# Reshaping a nanobody against shikimate kinase

Our target is shikimate kinase from Sporomusaceae: MKNIVLIGMPGSGKSSIGAMVSEKLKTTFLDIDHYIEVKEQKKIPELFLSGEAYFRQIESNAVKELYRENSLVIATGGGIVTRPENMVLLRETGIIFYIERPLPMILASSDLTTRPLLAEDNNKIYTLHQERKHLYENYCHFRIPNHGILEKAAEQIVTIIKESQ

Our starting binder is this nanobody: DVQLVESGGGLVQAGGSLRLSCAASGFTFRRYIMYWGRQAPGKGREWVSFIISKGGTTAYASSVKGRFTISRDNAKNTLYLQMNNLKPEDTALYYCAKIFYPYGGRFSLSWGQGTQVTVSS

Here is the predicted structure of the unmutated complex.
């Protein structure tokens, strides 16, 4: 089975939806940010203290280490799309799902204080989205709306996967 | 009822070796990424190693890389840590863990009771 790769804004529900998809498909869930934190022995905000470009290289190295796996449900960081080489590798071995959650819903229901680019000013989410929206749209194979019912989004992904087998 | 039971710890001289085991039950072991962590006296827990469900991808803390090897036997529901060239700073209570993602997307860990490793100089 190809990997199932979830992309989207911080707070879009990638990890929650990904965990549900993995339970429904009886396969393994992996969060790339957690994989990085274990390998680096540092939290994501700590890695950003050395600069965003430093973190993006670590993130790209993680993609190189993982993309040849199979049958994983992979939740990615919101910025993984900013380096084209990440998406080339992830698309080679996986199907990319863009989890799209309305920004007002992200702001109302998400804890963004741990996101380095958003922690000081949550309204930066609108600027970040404007910068990245076309990347999510261009790289994904499927767009999956998340209007708050996580089970519905997970079931749409599972249906698409089962129909493609 | 997730159960993780660690064994194989003990007292060993510096430069020696130990092999830790973690017997798992109460969940479909082969589906989960498995972890080893440790806690030295007076310190917090630190991550040591993890292994993806089929054993293809492994990762190690820099302090143990090249000396420790994580492995798993999915038929026996058992996780292993081979520890070579042990140093006094490896003295700790060693835990295996299963990661899971509860509602809301934050991960949590199910830990075993731990097995003590003591390395004498």
């Amino acid at each position: 089975m190809k990997n199932i790769v979830l992309i989207g804004m911080p707070g879009s529900g990638k990890s929650s939806i990904g965990a549900m998809v993995s339970e429904k498909l009886k396969t393994t869930f992996l969060d790339i940010d957690h994989y990085i934190e274990v390998k680096e022995q540092k939290k994501i905000p700590e890695l950003f203290l050395s600069g965003e470009a430093y973190f993006r290289q670590i993130e790209s190295n993680a993609v190189k280490e993982l993309y040849r796996e199979n049958s994983l449900v992979i939740a990615t960081g919101g910025g993984i799309v900013t380096r084209p080489e990440n998406m080339v590798l992830l698309r080679e071995t996986g199907i990319i799902f863009y989890i799209e959650r309305p920004l007002p819903m992200i702001l109302a229901s998400s804890d963004l204080t741990t996101r380095p680019l958003l922690a000081e000013d949550n309204n930066k989410i609108y600027t970040l989205h404007q910068e990245r929206k076309h990347l999510y749209e261009n790289y994904c194979h499927f767009r999956i709306p998340n209007h708050g019912i996580l089970e519905k989004a997970a079931e749409q992904i599972v249906t698409i996967i089962k129909e493609s087998q | 009822d997730v159960q993780l039971v660690e064994s194989g710890g003990g007292l060993v001289q510096a430069g020696g070796s130990l092999r830790l085991s973690c017997a798992a039950s109460g969940f479909t072991f082969r589906r989960y990424i498995m972890y080893w962590g440790r806690q030295a006296p007076g310190k917090g827990r630190e991550w040591v190693s993890f292994i993806i469900s089929k054993g293809g991808t492994t990762a190690y803390a820099s302090s143990v890389k090249g000396r420790f090897t994580i492995s798993r036997d999915n038929a026996k529901n058992t996780l292993y840590l081979q520890m070579n060239n042990l140093k006094p700073e490896d003295t700790a209570l060693y835990y295996c863990a299963k990661i899971f993602y509860p509602y809301g997307g934050r991960f949590s860990l199910s830990w075993g009771q731990g097995t003590q490793v003591t390395v004498s100089s």

The site centres on a target strand carrying F29, L30 and D31. On one side lie a helix bearing S16, A19, S22 and E23, and the loop from K26 to T28. On the other, H34, Y35, V38 and K39 project from a helix, with E65, E69 and L72 nearby.

Numbering is sequential along each chain rather than by an antibody scheme. From here on, target residues are labelled as such, and all others belong to the binder. Each trial modifies the best design so far, called the reference. Every structure and outcome here comes from computation, with nothing measured at the bench.

## Trial 1: T57Y

T57, in CDR2, rests against target Y35 and hydrogen-bonds to target E69 through both backbone and side chain. Suppose we introduce T57Y: what happens to binding?

Result: Predicted binding decreases sharply. No reliable complex emerges, probably because tyrosine is too long to put its hydroxyl where threonine does.

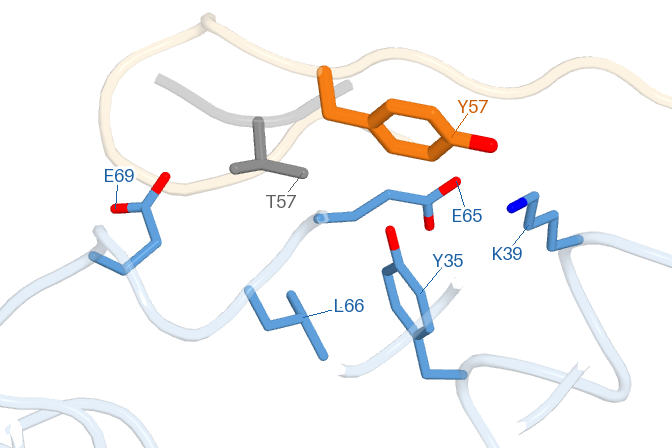
T57Y near target Y35 and E69, with the old side chain gray, the new one orange and target residues blue. The close-ups each come from a single predicted structure, whose polar contacts are dashed; the text counts only contacts that most of the models share.

## Trial 2: I33F/Y35T/S53H

I33 lies against target T28 and L30, binder Y35 grazes target V38, and S53 hydrogen-bonds to target T28. Does I33F/Y35T/S53H push affinity up or down?

Result: Down, in the prediction. F33 additionally reaches target Y35 and H53 reaches target L72, but T35 makes no lasting contact. The serine's hydrogen bond goes, as do backbone bonds from W47 and T57. Added bulk may be displacing polar contacts, though no single replacement can be blamed.

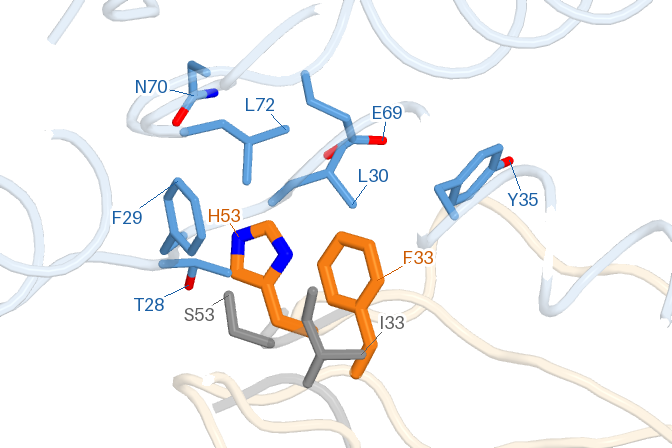
I33F and S53H beside target T28, L30, Y35 and L72.

## Trial 3: I52V/F107P

I52 sits against target L30 and L72, while F107, in CDR3, meets target H34. How would you characterise the effect of I52V/F107P?

Result: Neutral, with modelled binding about the same, so the reference stays. V52 contacts target E69 instead, P107 still meets target H34, and F50 leaves target V38. An aromatic ring appears dispensable at 107.

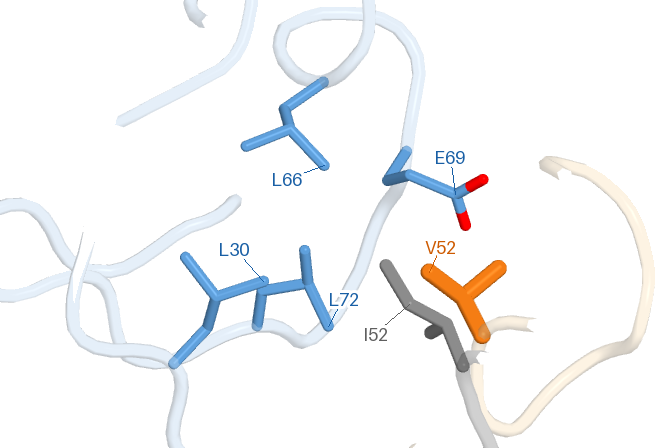
I52V among target L30, L66, E69 and L72.

## Trial 4: T57Q/I99L/Y101F

T57 bonds to target E69, I99 touches target H34, and Y101 covers target F29 and D31. How does T57Q/I99L/Y101F change binding?

Result: It severely erodes predicted binding, leaving no dependable placement. Having seen T57Y, we may suspect the lost threonine, but the CDR3 replacements could contribute too.

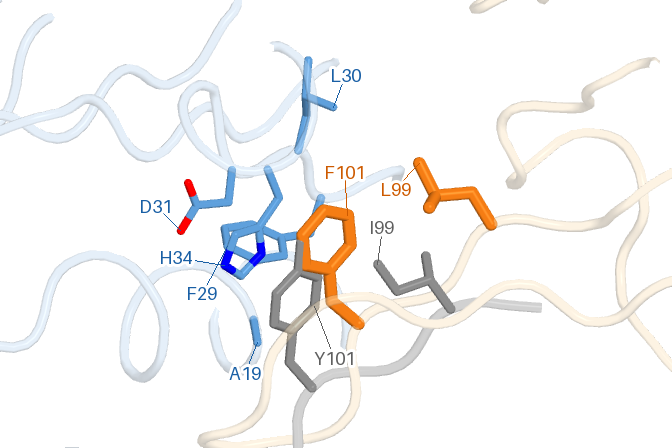
Y101F and I99L near target A19, F29, D31 and H34.

## Trial 5: R31G/G56E

R31, in CDR1, forms a salt bridge with target E23 and hydrogen bonds with target S22 and T28. G56 brushes target E69. Which word describes the consequence of R31G/G56E?

Result: Decline, and a steep one as computed. The binder's position becomes uncertain. Glycine cannot supply the salt bridge, and the new glutamate may repel target E69; either could be responsible.

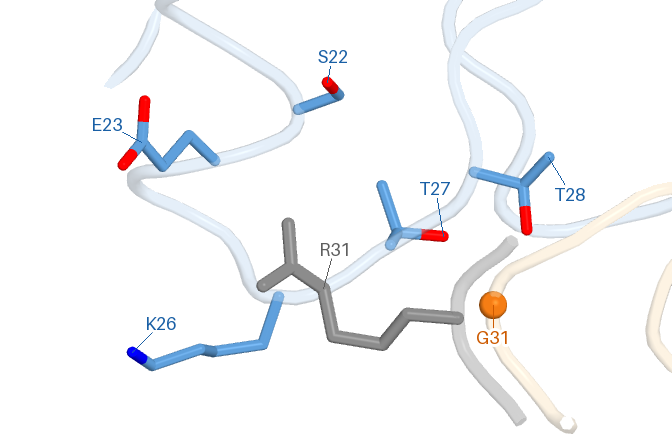
R31G beside target S22, E23, K26 and T28.

## Trial 6: S53G/I99E/F107P

S53 hydrogen-bonds to target T28, while I99 and F107 both lean on target H34. Does S53G/I99E/F107P make a better or a worse binder?

Result: A better binder by prediction, and our new reference. G53 lets go of the target, E99 only grazes target H34, and P107 stays against it. Elsewhere, W47 loses its bond to target Q41, F50 reaches target K39, and R31 gains a bond to the backbone of target T27 while nearing the like charge of target K26. Smaller side chains may let the binder settle differently, but credit belongs to the combination.

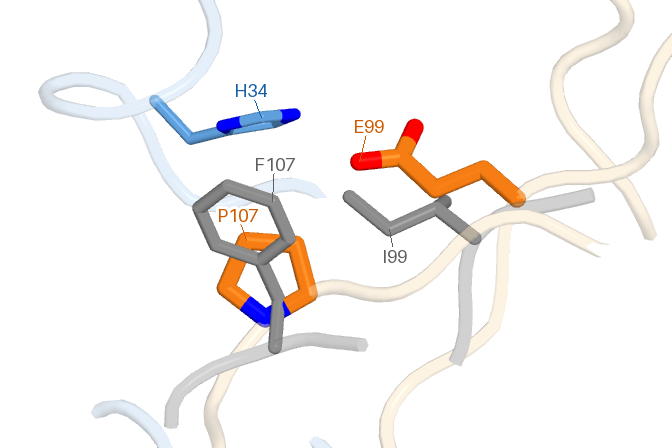
F107P and I99E beside target H34.

## Trial 7: Y32H

In this reference, Y32 only skims target E23 and T28. If we introduce Y32H, what happens to binding?

Result: Modelled binding falls greatly. H32 has no stable contact, R31 loses its bonds to the backbone of target S22 and T27, and F50 leaves target V38. New CDR3 contacts with target L150 and T114 do not compensate. Perhaps the tyrosine supports the loop that positions R31.

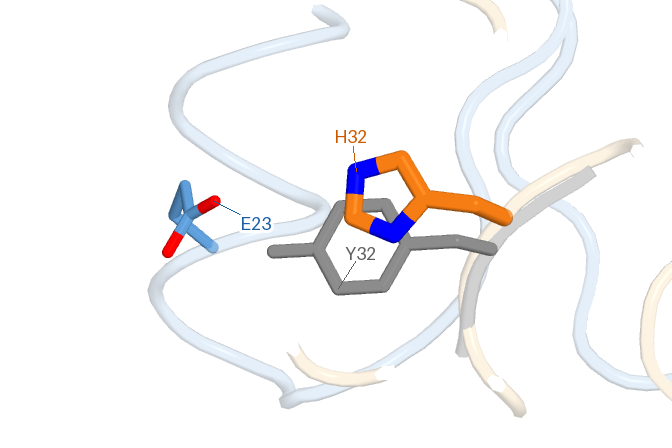
Y32H near target E23.

## Trial 8: R30S/I52V/E99R

R30 lightly touches target T28, I52 rests on target L30, and E99 grazes target H34. Which way does R30S/I52V/E99R move affinity?

Result: Far down, according to the prediction, with no trustworthy complex. Valine at 52 is tolerated in trial 3, so suspicion falls on losing R30 or on the longer, oppositely charged residue at 99.

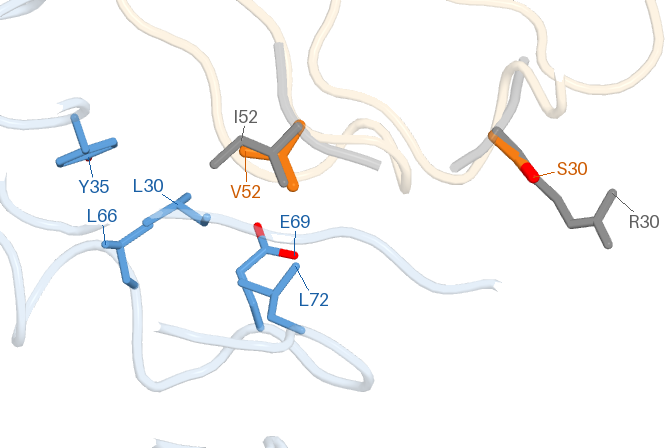
I52V and R30S laid onto the reference's pose, with target L30, Y35, E69 and L72.

## Trial 9: R31Y/Y103W/G104E

R31 pairs with target E23 and bonds to nearby target backbone. Y103 brushes target M20, and the backbone of G104 bonds to target S16. How would you judge R31Y/Y103W/G104E?

Result: Strongly unfavourable for predicted binding. No clear arrangement is found. Tyrosine lacks arginine's charge, and extra bulk at 103 and 104 may also distort CDR3.

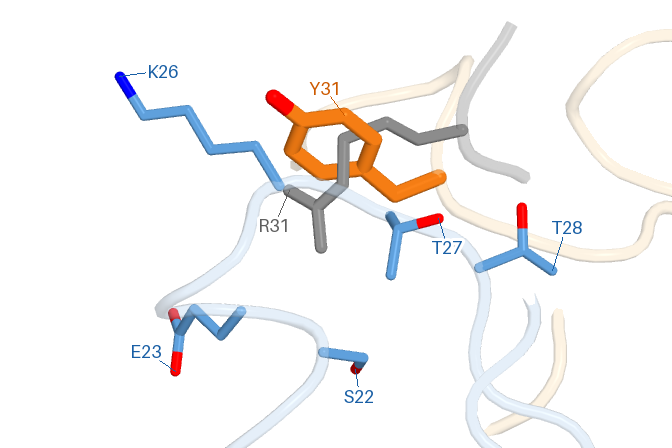
R31Y beside target S22, E23, K26 and T27.

## Trial 10: R31N/Y101M/Y103F

Here R31 holds target E23, Y101 lies over target F29 and D31, and Y103 skims target M20. Briefly, what does R31N/Y101M/Y103F do?

Result: It greatly weakens computed binding, and the complex is too uncertain to read. Asparagine is polar but short and uncharged, so it probably cannot reproduce arginine's network. Losing the ring at 101 may add to the cost.

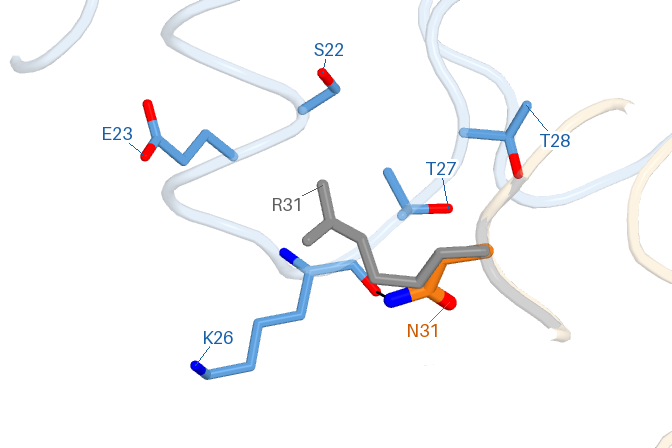
R31N beside target S22, E23, T27 and T28.

## Trial 11: E99T

E99 makes only glancing contact with target H34. What is the consequence of E99T?

Result: None, or nearly none, is predicted, and we keep E99. T99 touches the histidine just as lightly. Gains elsewhere, including P107 on target D31, accompany losses, including I52 on target L30. Negative charge at 99 appears unnecessary.

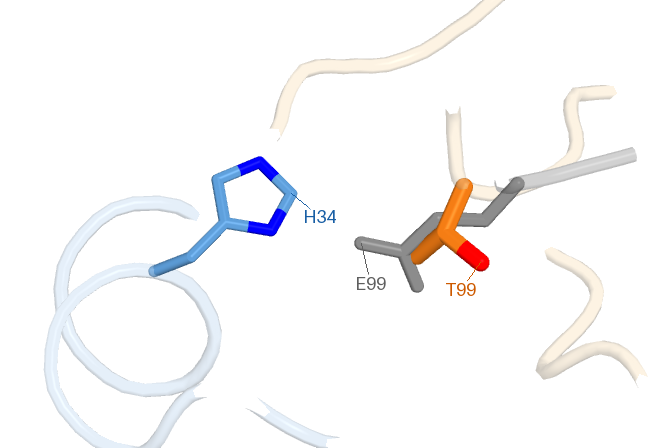
E99T beside target H34.

## Trial 12: S108H

S108, in CDR3, has no persistent contact with the target. Would you expect S108H to give a better or a worse binder?

Result: A far better binder, as modelled, and it becomes the reference. H108 makes no persistent contact either, so the contacts do not explain the gain.

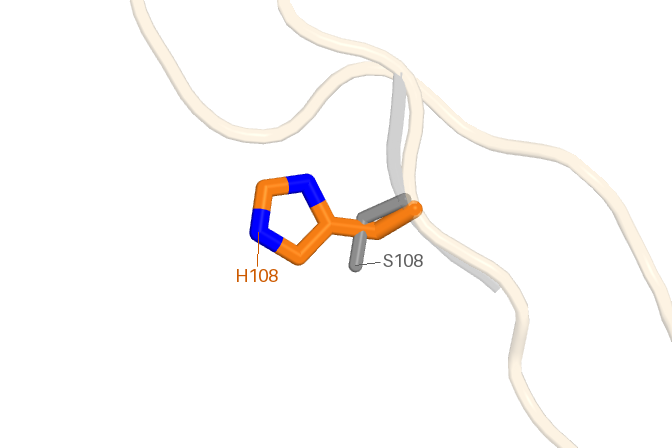
S108H, with no target residue close enough to draw.

## Trial 13: I52V/G55A

I52 now touches target L30 and Y35, while G55 has no regular partner. What happens to binding with I52V/G55A?

Result: Predicted binding increases, and we carry both replacements forward. V52 fits against target L30, E69 and L72, and A55 also meets target E69. Compact nonpolar groups plausibly suit the leucines and the carbon stem of that glutamate, though neither replacement is tested alone.

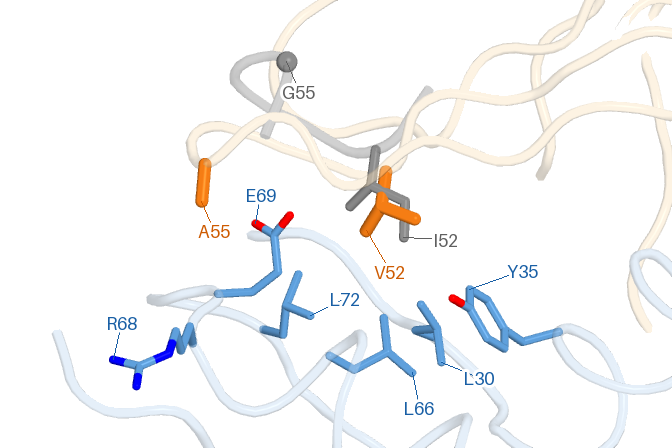
I52V and G55A near target L30, Y35, E69 and L72.

## Trial 14: R30Y/G53E/A55V

R30 grazes target T28, while G53 brushes target E69 and A55 rests against it. Does R30Y/G53E/A55V send affinity up or down?

Result: Steeply down in the computation, with no credible placement. A glutamate beside target E69 may be repelled, although crowding at 55 or the loss of R30 could also matter.

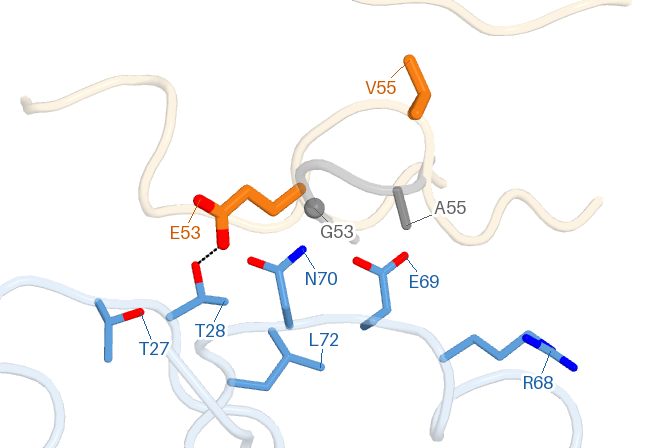
G53E and A55V near target T28, R68, E69 and N70.

## Trial 15: V52P/P107G

V52 contacts target L30, E69 and L72, and P107 contacts target H34. How would you characterise V52P/P107G?

Result: Very unfavourable for modelled binding, with no settled complex to inspect. Proline removes a backbone hydrogen-bond donor at 52, while glycine frees the backbone at 107, so either loop might lose its shape.

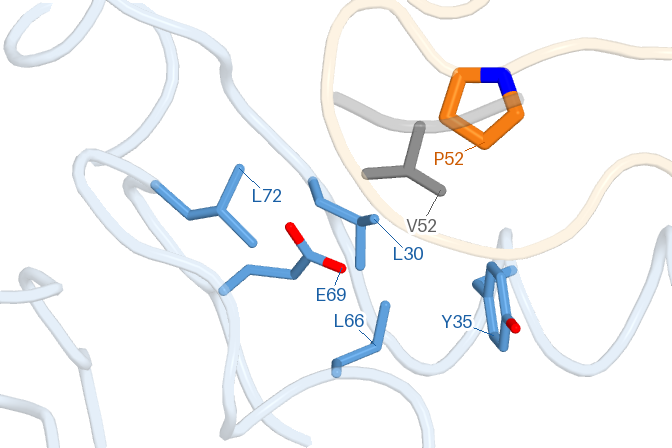
V52P among target L30, Y35, E69 and L72.

## Trial 16: Y35D

Binder Y35 now presses against target V38. Can you say briefly how Y35D changes binding?

Result: It cuts predicted binding drastically. D35 holds no contact, and F50 loses target K39. A short, charged side chain is probably a poor substitute for a ring facing a nonpolar valine.

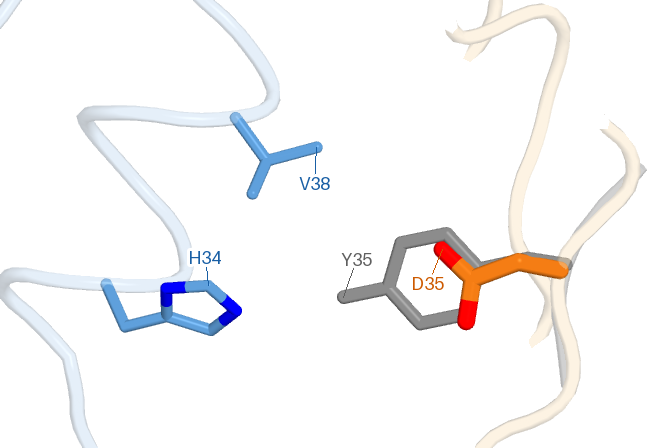
Binder Y35D near target H34 and V38.

## Trial 17: I33V/A55L

I33 lies against target T28 and L30, and A55 against target E69. What is your a verdict on I33V/A55L?

Result: Decline, says the prediction. L55 still meets target E69, but V33 loses target L30 and scarcely reaches target T28. The shorter side chain at 33 is a likely cause, though leucine's bulk is not ruled out.

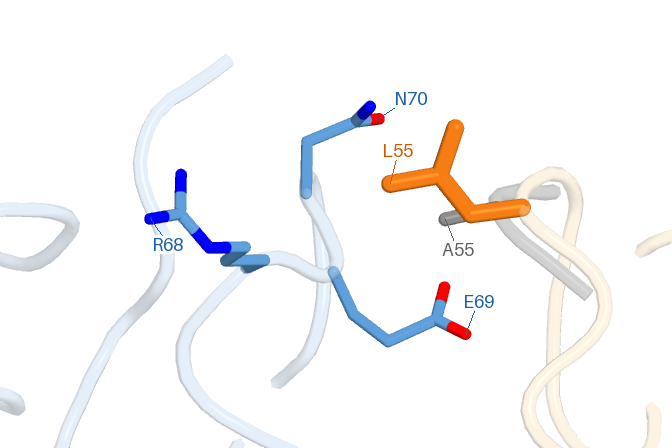
A55L beside target R68, E69 and N70.

## Trial 18: T28D/Y103L

Neither binder T28 nor Y103 consistently touches the target in this reference. Does T28D/Y103L make the binder better or worse?

Result: Neither; expected binding stays comparable, and the reference is unchanged. D28 and L103 also lack lasting contacts, which probably explains the tolerance.

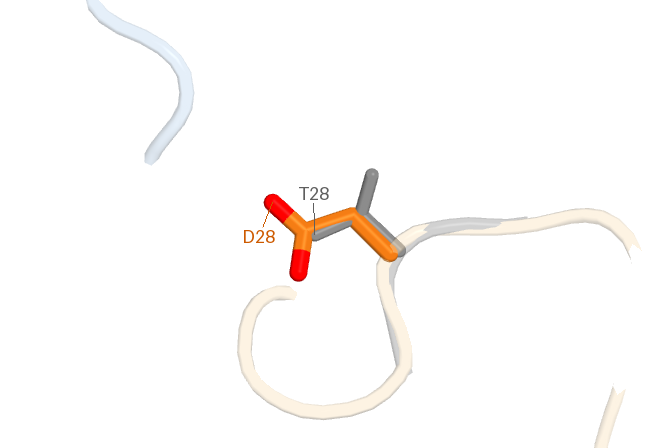
Binder T28D, with no target residue near enough to draw.

## What this target wants

The best design is that of trial 13, carrying I52V/S53G/G55A/I99E/F107P/S108H, and it is predicted to bind far better than the start, with a confidently modelled interface.

Its sequence is: DVQLVESGGGLVQAGGSLRLSCAASGFTFRRYIMYWGRQAPGKGREWVSFIVGKAGTTAYASSVKGRFTISRDNAKNTLYLQMNNLKPEDTALYYCAKEFYPYGGRPHLSWGQGTQVTVSS

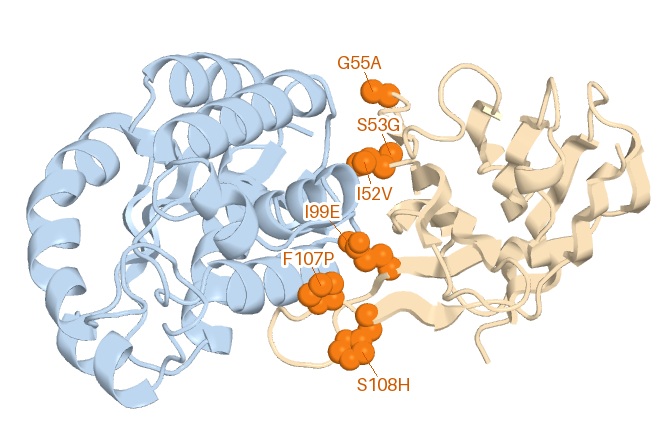
The whole final complex, target pale blue and binder pale orange, with side chains that differ from the start as orange spheres.

The predictions favour two polar anchors. Arginine at 31 pairs with target E23 and bonds to the backbone of target S22 and T27, apparently supported by tyrosine at 32. Threonine at 57 bonds to target E69 and the backbone of target E65. Every variant replacing either anchor fares far worse, although R31 is never changed alone.

Around these, they favour closely fitted nonpolar contacts: isoleucine at 33 against target T28 and L30, the aromatic Y35, W47 and F50 around target V38, and Y101 against target A19 and F29. Near target E69, the preferred combination is small: V52, G53 and A55. In CDR3, G104 bonds to target S16, P107 meets target H34, and position 99 accepts glutamate or threonine. Histidine at 108 is strongly favoured for reasons the contacts do not reveal.

The predictions argue against tyrosine at 57, histidine at 32 and aspartate at 35. With less certainty, since the replacements come in groups, they also discourage acidic residues near target E69, resizing I33, proline at 52 and arginine at 99.